# Three helices against the arginine-rich face of a NUDIX hydrolase

## The starting design and how it sits

The target is a NUDIX hydrolase from an unclassified *Inquilinus*, and the sequence used may be a single domain of the protein. Enzymes of this family typically cleave nucleoside diphosphates linked to another chemical group.

Target sequence: MGVTIRPQVGALPVRFDEDGILQVLLITSRRSRKWIIPKGNPMKRLAPHHAAAREAFEEAGAIGEIEGRSRGHYRHRKRKARRQFRCRVAVYVMTVERRVERFPERGERAVRWFTVDDARGAIRNRRLRELIARVAADLASSGRPAAGQPA

The binder is a 90-residue minibinder built from three helices.

Starting design: EKDYSDYFVAFVRQLLKYYLKDNPFKSKELKKKFIKDFKKLMKKYAKKFEKAEKIKNAKKRKKKEKKLFDEFFEELLELIEELKEEQKKQ

Both the structures and the better-or-worse calls on binding come from computation; no experiment has checked them.

Helix 1 of the binder lies between a target helix and a strand edge. Its Y19 and D22 meet target H49, H50 and L46, its F11 rests on target F57, and its Q14 and Y18 reach target I63, G64, E65 and E97. Near the start of the same helix, binder Y7 covers target V100 and R102. Helix 3 runs along the other side. There binder F69 fills a pocket lined by target R54, F57, E58 and P104, binder D70 pairs with target R54, and binder F73, E74, L77 and E81 continue towards target M43, L46 and R45. Binder K62 hydrogen-bonds to the backbone of target R106, and binder E53, on helix 2, forms a salt bridge with target R102. Much of this surface is positively charged, with greasy patches between the arginines.

Each trial below is compared with the parent, the best design up to that point.

## Helix 3 at R54 and helix 1 at the strand edge

Trial 1 makes the replacement D70W on helix 3. Predicted binding is reduced, and the parent is kept. In the parent, D70 forms a salt bridge with target R54, although it also sits near the like-charged target E58. The model does not place W70 reliably enough for its contacts to be read. A likely reason for the loss is that tryptophan has no charge to offer the arginine.

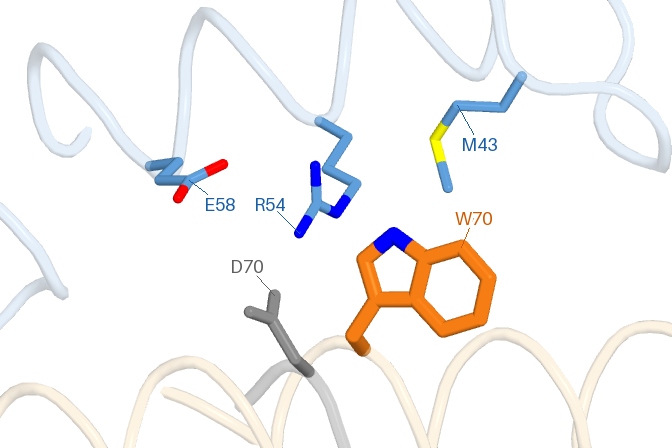
Close-up of D70W, with the old side chain in gray, the new one in orange and target residues M43, R54 and E58 in blue. Throughout, dashed lines are the polar contacts of just the one model drawn; only those that persist from model to model count as bonds in the text.

Trial 2 combines D3Q, in the loop before helix 1, with Q14P, within helix 1. The pair ranks lower than the parent and is set aside. D3 has no steady contact with the target, while Q14 lies against target I63; neither new side chain is placed with confidence. Proline tends to disrupt the middle of a helix, which may explain the result, but the two replacements are not tested apart.

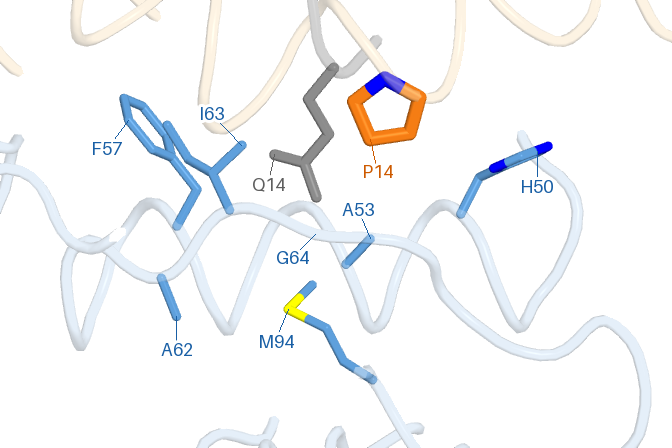
Close-up of Q14P, laid onto the earlier design's pose, with target residues including H50, F57, I63 and G64.

Trial 3 pairs Y7D with A10I, both on helix 1. Predicted binding is essentially unchanged, so the parent stays. Y7 covers target V100 and R102, whereas D7 keeps only V100. A10 makes slight contact with target I63 and R98, and I10 presses more firmly on both. Binder E81 also loses its salt bridge with target R45. The greasy contact gained at position 10 may offset what is lost elsewhere, though the trial cannot separate the two effects.

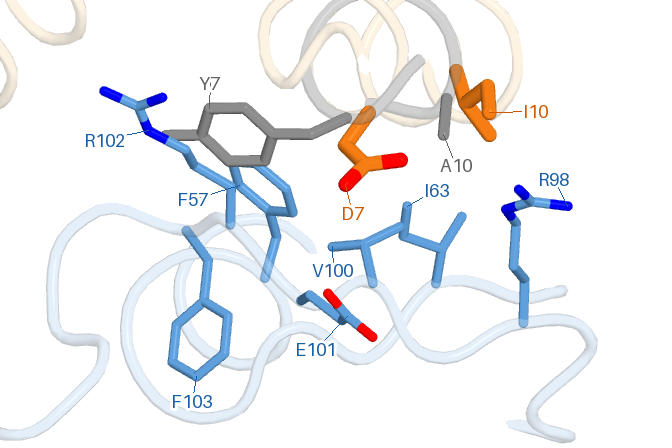
Close-up of Y7D and A10I, with target residues including I63, R98, V100 and R102.

## The R106 loop and the R45 end of helix 3

Trial 4 makes the single replacement K62Q at the start of helix 3. By the model, the new design is more likely to bind, and it becomes the parent. K62 hydrogen-bonds to the backbone of target R106. Q62 does the same, and adds hydrogen bonds to the backbone of target P104 and to target E108. The salt bridge between binder E81 and target R45 is lost, yet the ranking still rises. A neutral polar side chain probably suits this loop better than a positive one, which would sit close to the target's own arginines.

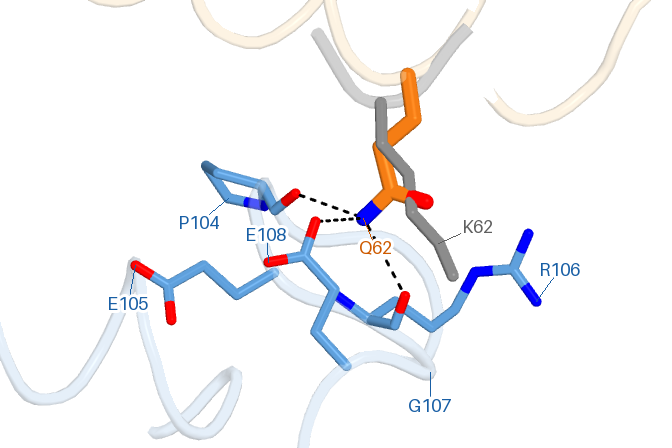
Close-up of K62Q, with target residues P104, E105, R106, G107 and E108.

Trial 5 combines Q14T on helix 1 with L77Q on helix 3. The result is inferior by the score, and neither change is carried forward. Q14 touches target I63 and hydrogen-bonds to target E97; T14 touches I63 and G64 but loses the hydrogen bond. L77 lies against target R45 and L46, and Q77 keeps only R45. Binder Q62 also gives up its hydrogen bond to the backbone of target R106. Lost polar and greasy contacts both fit the decline, and the trial does not say which matters more.

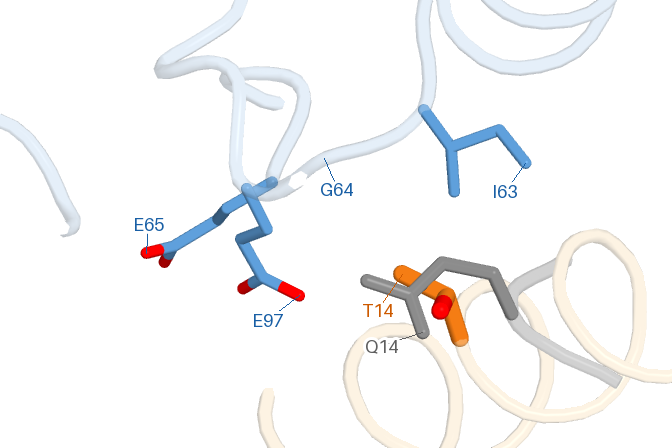
Close-up of Q14T, with target residues I63, G64, E65 and E97.

Trial 6 tests L77Y alone. It is expected to reduce affinity, and the parent is retained. L77 touches target R45 and L46, while Y77 holds R45 and lets go of L46. Elsewhere, binder Y18 trades its hydrogen bond with target E97 for other contacts, and binder E65 loses its salt bridge with target R102. The missing greasy contact with L46 is a plausible cause, since tyrosine brings a polar hydroxyl to a place where leucine is wholly nonpolar.

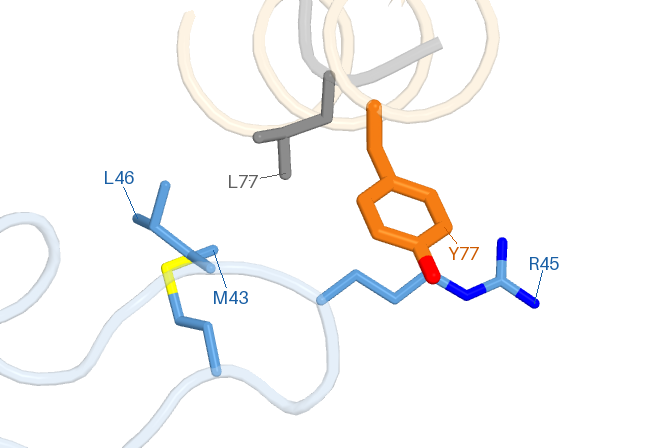
Close-up of L77Y, with target residues M43, R45 and L46.

## Helix 1 across H50, G64 and E65

Trial 7 makes the replacement L15F in the middle of helix 1. Predicted binding is improved, and F15 enters the parent. L15 rests on target H50 only, whereas F15 covers both H50 and L46. Binder Y18 also gains contact with target G64 and E97, and the salt bridge between binder E81 and target R45 returns. The larger aromatic side chain probably helps by covering more nonpolar surface.

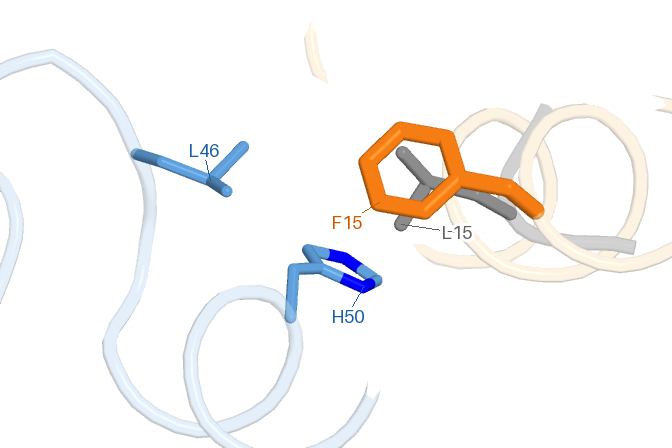
Close-up of L15F, with target residues L46 and H50.

Trial 8 joins Y4R, near the start of helix 1, with K21P, further along it. The design ranks far lower, and the parent is unchanged. Y4 has no steady contact with the target, and R4 only grazes target R102, a residue of the same charge. K21 forms a salt bridge with target E65, which P21 cannot do. Binder F69 also loses its contact with target R54, and binder K66 its salt bridge with target E108. The lost charge pairing and a proline within a helix are both reasonable suspects, but the blame cannot be divided.

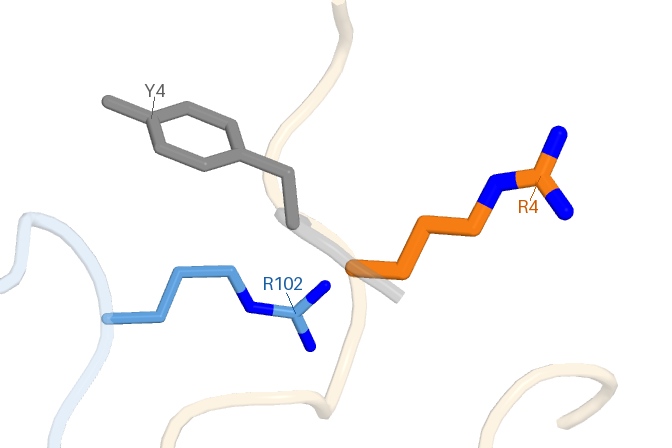
Close-up of Y4R, with the old binder laid onto the new pose and target residue R102 shown.

Trial 9 brings together Y18N on helix 1 and E65D on helix 3. The model sees about the same binding as before, and the parent remains. Y18 lies over target G64, E65 and E97 and hydrogen-bonds to E97. N18 instead hydrogen-bonds to the backbone of G64 and touches target I66. At position 65 of the binder, the shorter acid keeps the salt bridge with target R102. A well-placed small polar group may make up for the lost aromatic cover.

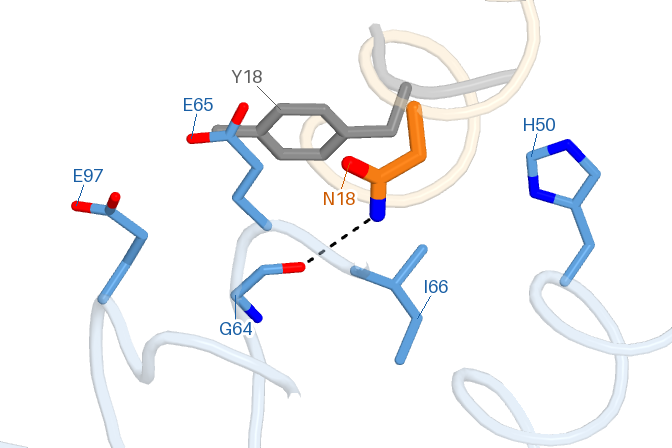
Close-up of Y18N, with target residues H50, G64, E65, I66 and E97.

## The R54 pocket and the loop beside it

Trial 10 returns to position 70 with D70T alone. The design is less likely to bind, by the model, and D70 stays. The salt bridge from D70 to target R54 disappears, leaving T70 with only slight contact there. Binder E81 also stops touching target R45. As with tryptophan at this position, the loss of negative charge opposite R54 is the simplest explanation.

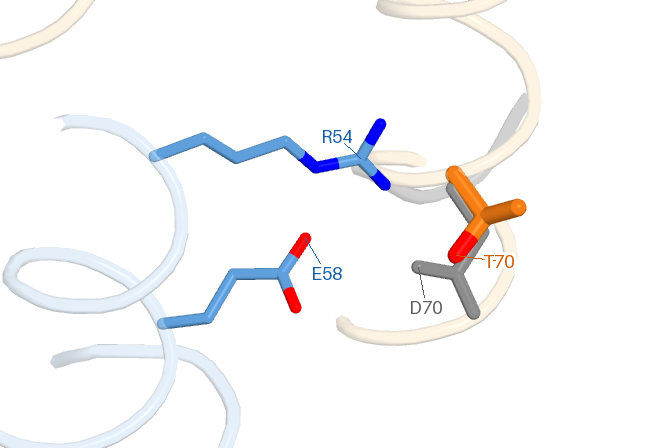
Close-up of D70T, with target residues R54 and E58.

Trial 11 combines F15Y on helix 1 with Q62Y on helix 3. Predicted binding falls, and the parent holds. Y15 touches target L46 and H50 just as F15 does. Y62 lies against target P104, E105 and E108 and hydrogen-bonds to E108, but it loses the hydrogen bonds that Q62 makes to the backbone of P104 and R106. Binder D22 also loses its hydrogen bonds to target H49 and H50. The lost backbone hydrogen bonds may weigh against the pair, though neither replacement is isolated.

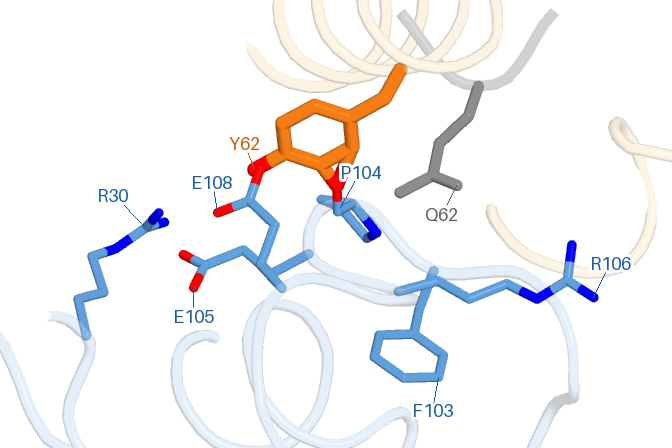
Close-up of Q62Y, with target residues including P104, E105, R106 and E108.

Trial 12 couples Y4E on helix 1 with F69A on helix 3. This pair is far inferior by the score and is dropped. E4 makes only slight contact with target R102. F69 fills the space between target R54, F57, E58 and P104, while A69 merely brushes R54. The small methyl group probably leaves much of that pocket empty, although Y4E is also present.

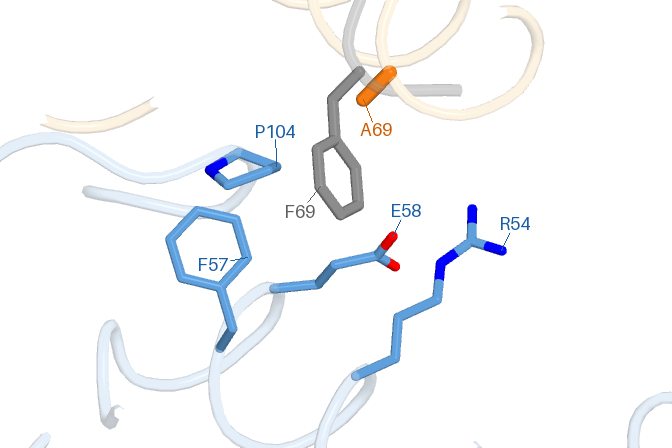
Close-up of F69A, with target residues R54, F57, E58 and P104.

Trial 13 places F69G beside E78D, both on helix 3. It ranks lower than the parent, which is kept. G69 has no side chain to fill the pocket and makes no steady contact. D78, by contrast, gains a salt bridge with target R45, where E78 has only slight contact. Binder F8 and F11 pick up contacts with target F57 and A53, but D22 loses its hydrogen bonds to H49 and H50. The new salt bridge apparently does not make up for the other losses.

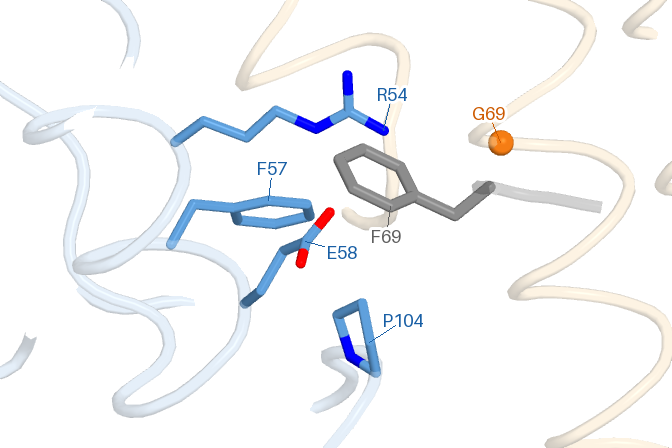
Close-up of F69G, with target residues R54, F57, E58 and P104.

Trial 14 tests F69S on its own. Affinity is expected to drop sharply, and F69 remains in the parent. S69 has no steady contact with the target, so all four contacts of the phenylalanine are gone. Binder Y4 gains target F103, but Y7 loses both F57 and F103. Serine is small and polar, a poor substitute for a large aromatic ring in this pocket, and here no second replacement confuses the reading.

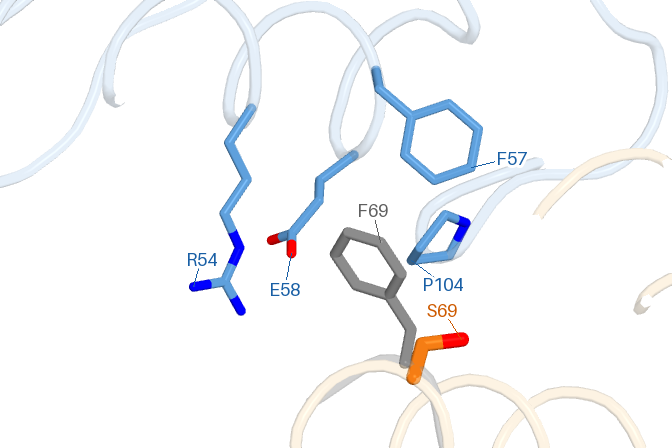
Close-up of F69S, with target residues R54, F57, E58 and P104.

Trial 15 unites Q62W and F69V on helix 3. Predicted binding is reduced by a wide margin, and the parent stands. W62 covers target P104 and E105 but gives up the backbone hydrogen bonds of Q62. V69 keeps contact with R54 alone. Binder E53 and K66 gain salt bridges with target R106 and E58, while binder E65 loses its own with R102. Valine is probably too small to fill the space left by phenylalanine, but the tryptophan may contribute too.

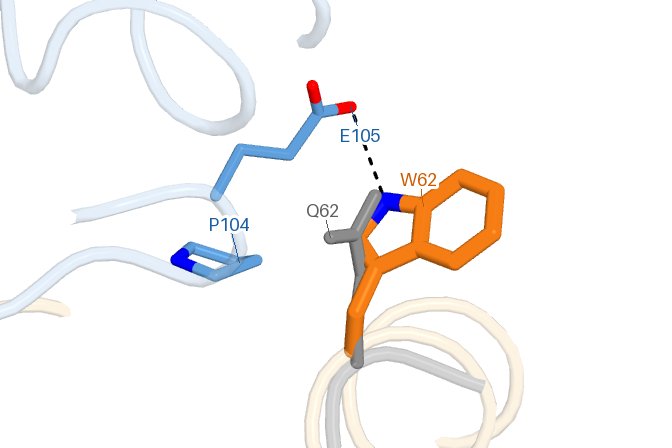
Close-up of Q62W, with the old binder laid onto the new pose and target residues P104 and E105 shown.

## The start of helix 1 against R102 and F103

Trial 16 joins Y7A and Y18N, both on helix 1. The design is superior by the score, and both replacements join the parent. Y7 covers target F57, V100, R102 and F103; A7 keeps V100 and R102. Binder Y4 now reaches F103. N18 again exchanges its aromatic contacts for a hydrogen bond to the backbone of target G64 and contact with I66. The smaller residue at position 7 may make room for Y4, but the pair cannot show how much each change gives.

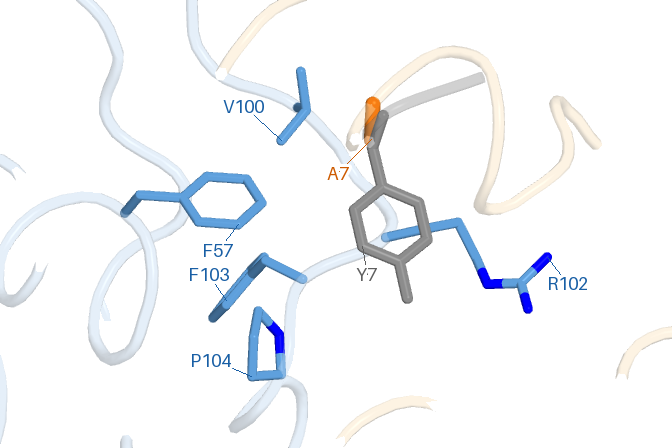
Close-up of Y7A, with target residues F57, V100, R102, F103 and P104.

Trial 17 combines D3P, in the loop, with Y4F, at the start of helix 1. The pair is expected to enhance affinity and becomes part of the parent. P3 touches target R102 as lightly as D3 does, and F4 keeps the contacts of Y4 with target R102, F103 and P104. The visible gain is at binder E1, which now forms salt bridges with target R102 and R106. Those opposite charges may account for the improvement, but the contacts do not show which replacement brings them about.

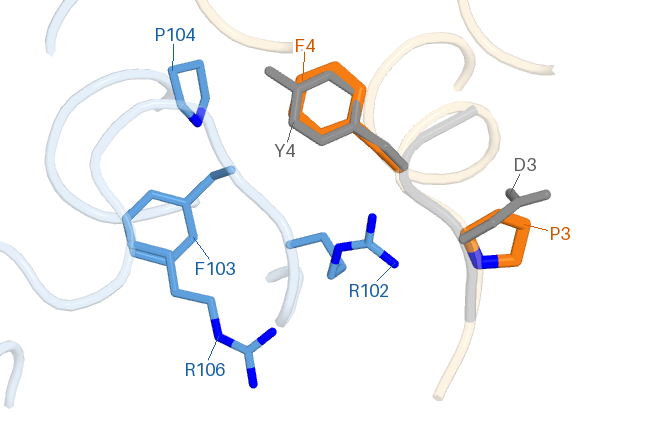
Close-up of D3P and Y4F, with target residues R102, F103, P104 and R106.

Trial 18 pairs K21R on helix 1 with L77F on helix 3. Predicted binding is level with the parent, which is kept. R21 forms a salt bridge with target E65 and a hydrogen bond to the backbone of I66, where K21 has only slight contact. F77 keeps target R45 and L46 and adds M43. Against this, binder K2 loses its backbone hydrogen bond to R102, and D22 its hydrogen bond to H50. These losses may cancel the local gains.

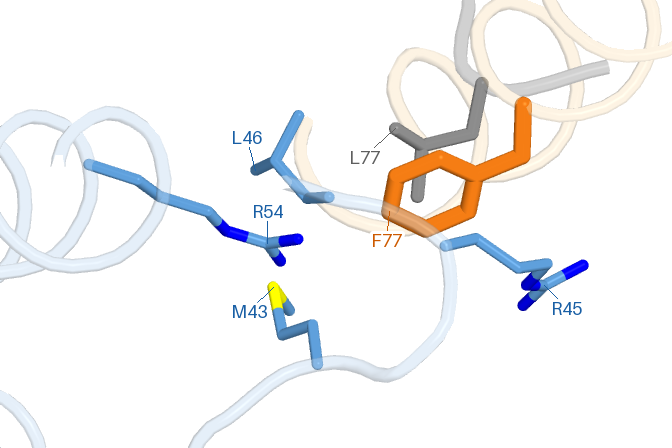
Close-up of L77F, with target residues M43, R45, L46 and R54.

## The final design

The best design is the parent from trial 17. It carries K62Q, L15F, Y7A, Y18N, D3P and Y4F, and ranks far higher than the starting design in predicted binding.

Final design: EKPFSDAFVAFVRQFLKNYLKDNPFKSKELKKKFIKDFKKLMKKYAKKFEKAEKIKNAKKRQKKEKKLFDEFFEELLELIEELKEEQKKQ

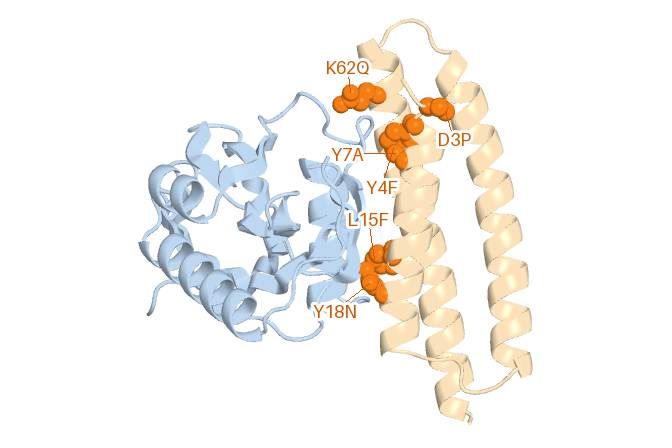
The whole final complex, with the target in pale blue, the binder in pale orange and the side chains that differ from the start as orange spheres.

## What this target wants from a binder

The predictions favor a large aromatic at binder position 69, in the pocket formed by target R54, F57, E58 and P104. Serine alone costs a great deal there, and alanine, glycine and valine also accompany losses, though each comes with a second replacement. Next to it, position 70 calls for an acid opposite target R54; tryptophan and threonine, each tested alone, both rank lower.

Position 77 favors a nonpolar side chain that holds target L46 as well as R45. Leucine does this, tyrosine alone does not, and phenylalanine gives no clear change in a paired trial. At position 15, phenylalanine improves on leucine by spanning L46 and H50; tyrosine is tested only alongside another change. At position 62, glutamine is favored over lysine, and its hydrogen bonds to the loop backbone seem worth keeping, although tyrosine and tryptophan are never tried there alone.

Along helix 1, an aromatic at position 4, alanine at 7 and asparagine at 18 all belong to the best design, but their separate contributions remain open. Acids that reach target R102 and R106, as binder E1 and E65 do, suit the positive surface.

The predictions also suggest avoiding small or polar residues in the R54 pocket and lysine at position 62. Proline within helix 1 is best treated with caution: both trials that place it there rank lower, but each also carries another replacement.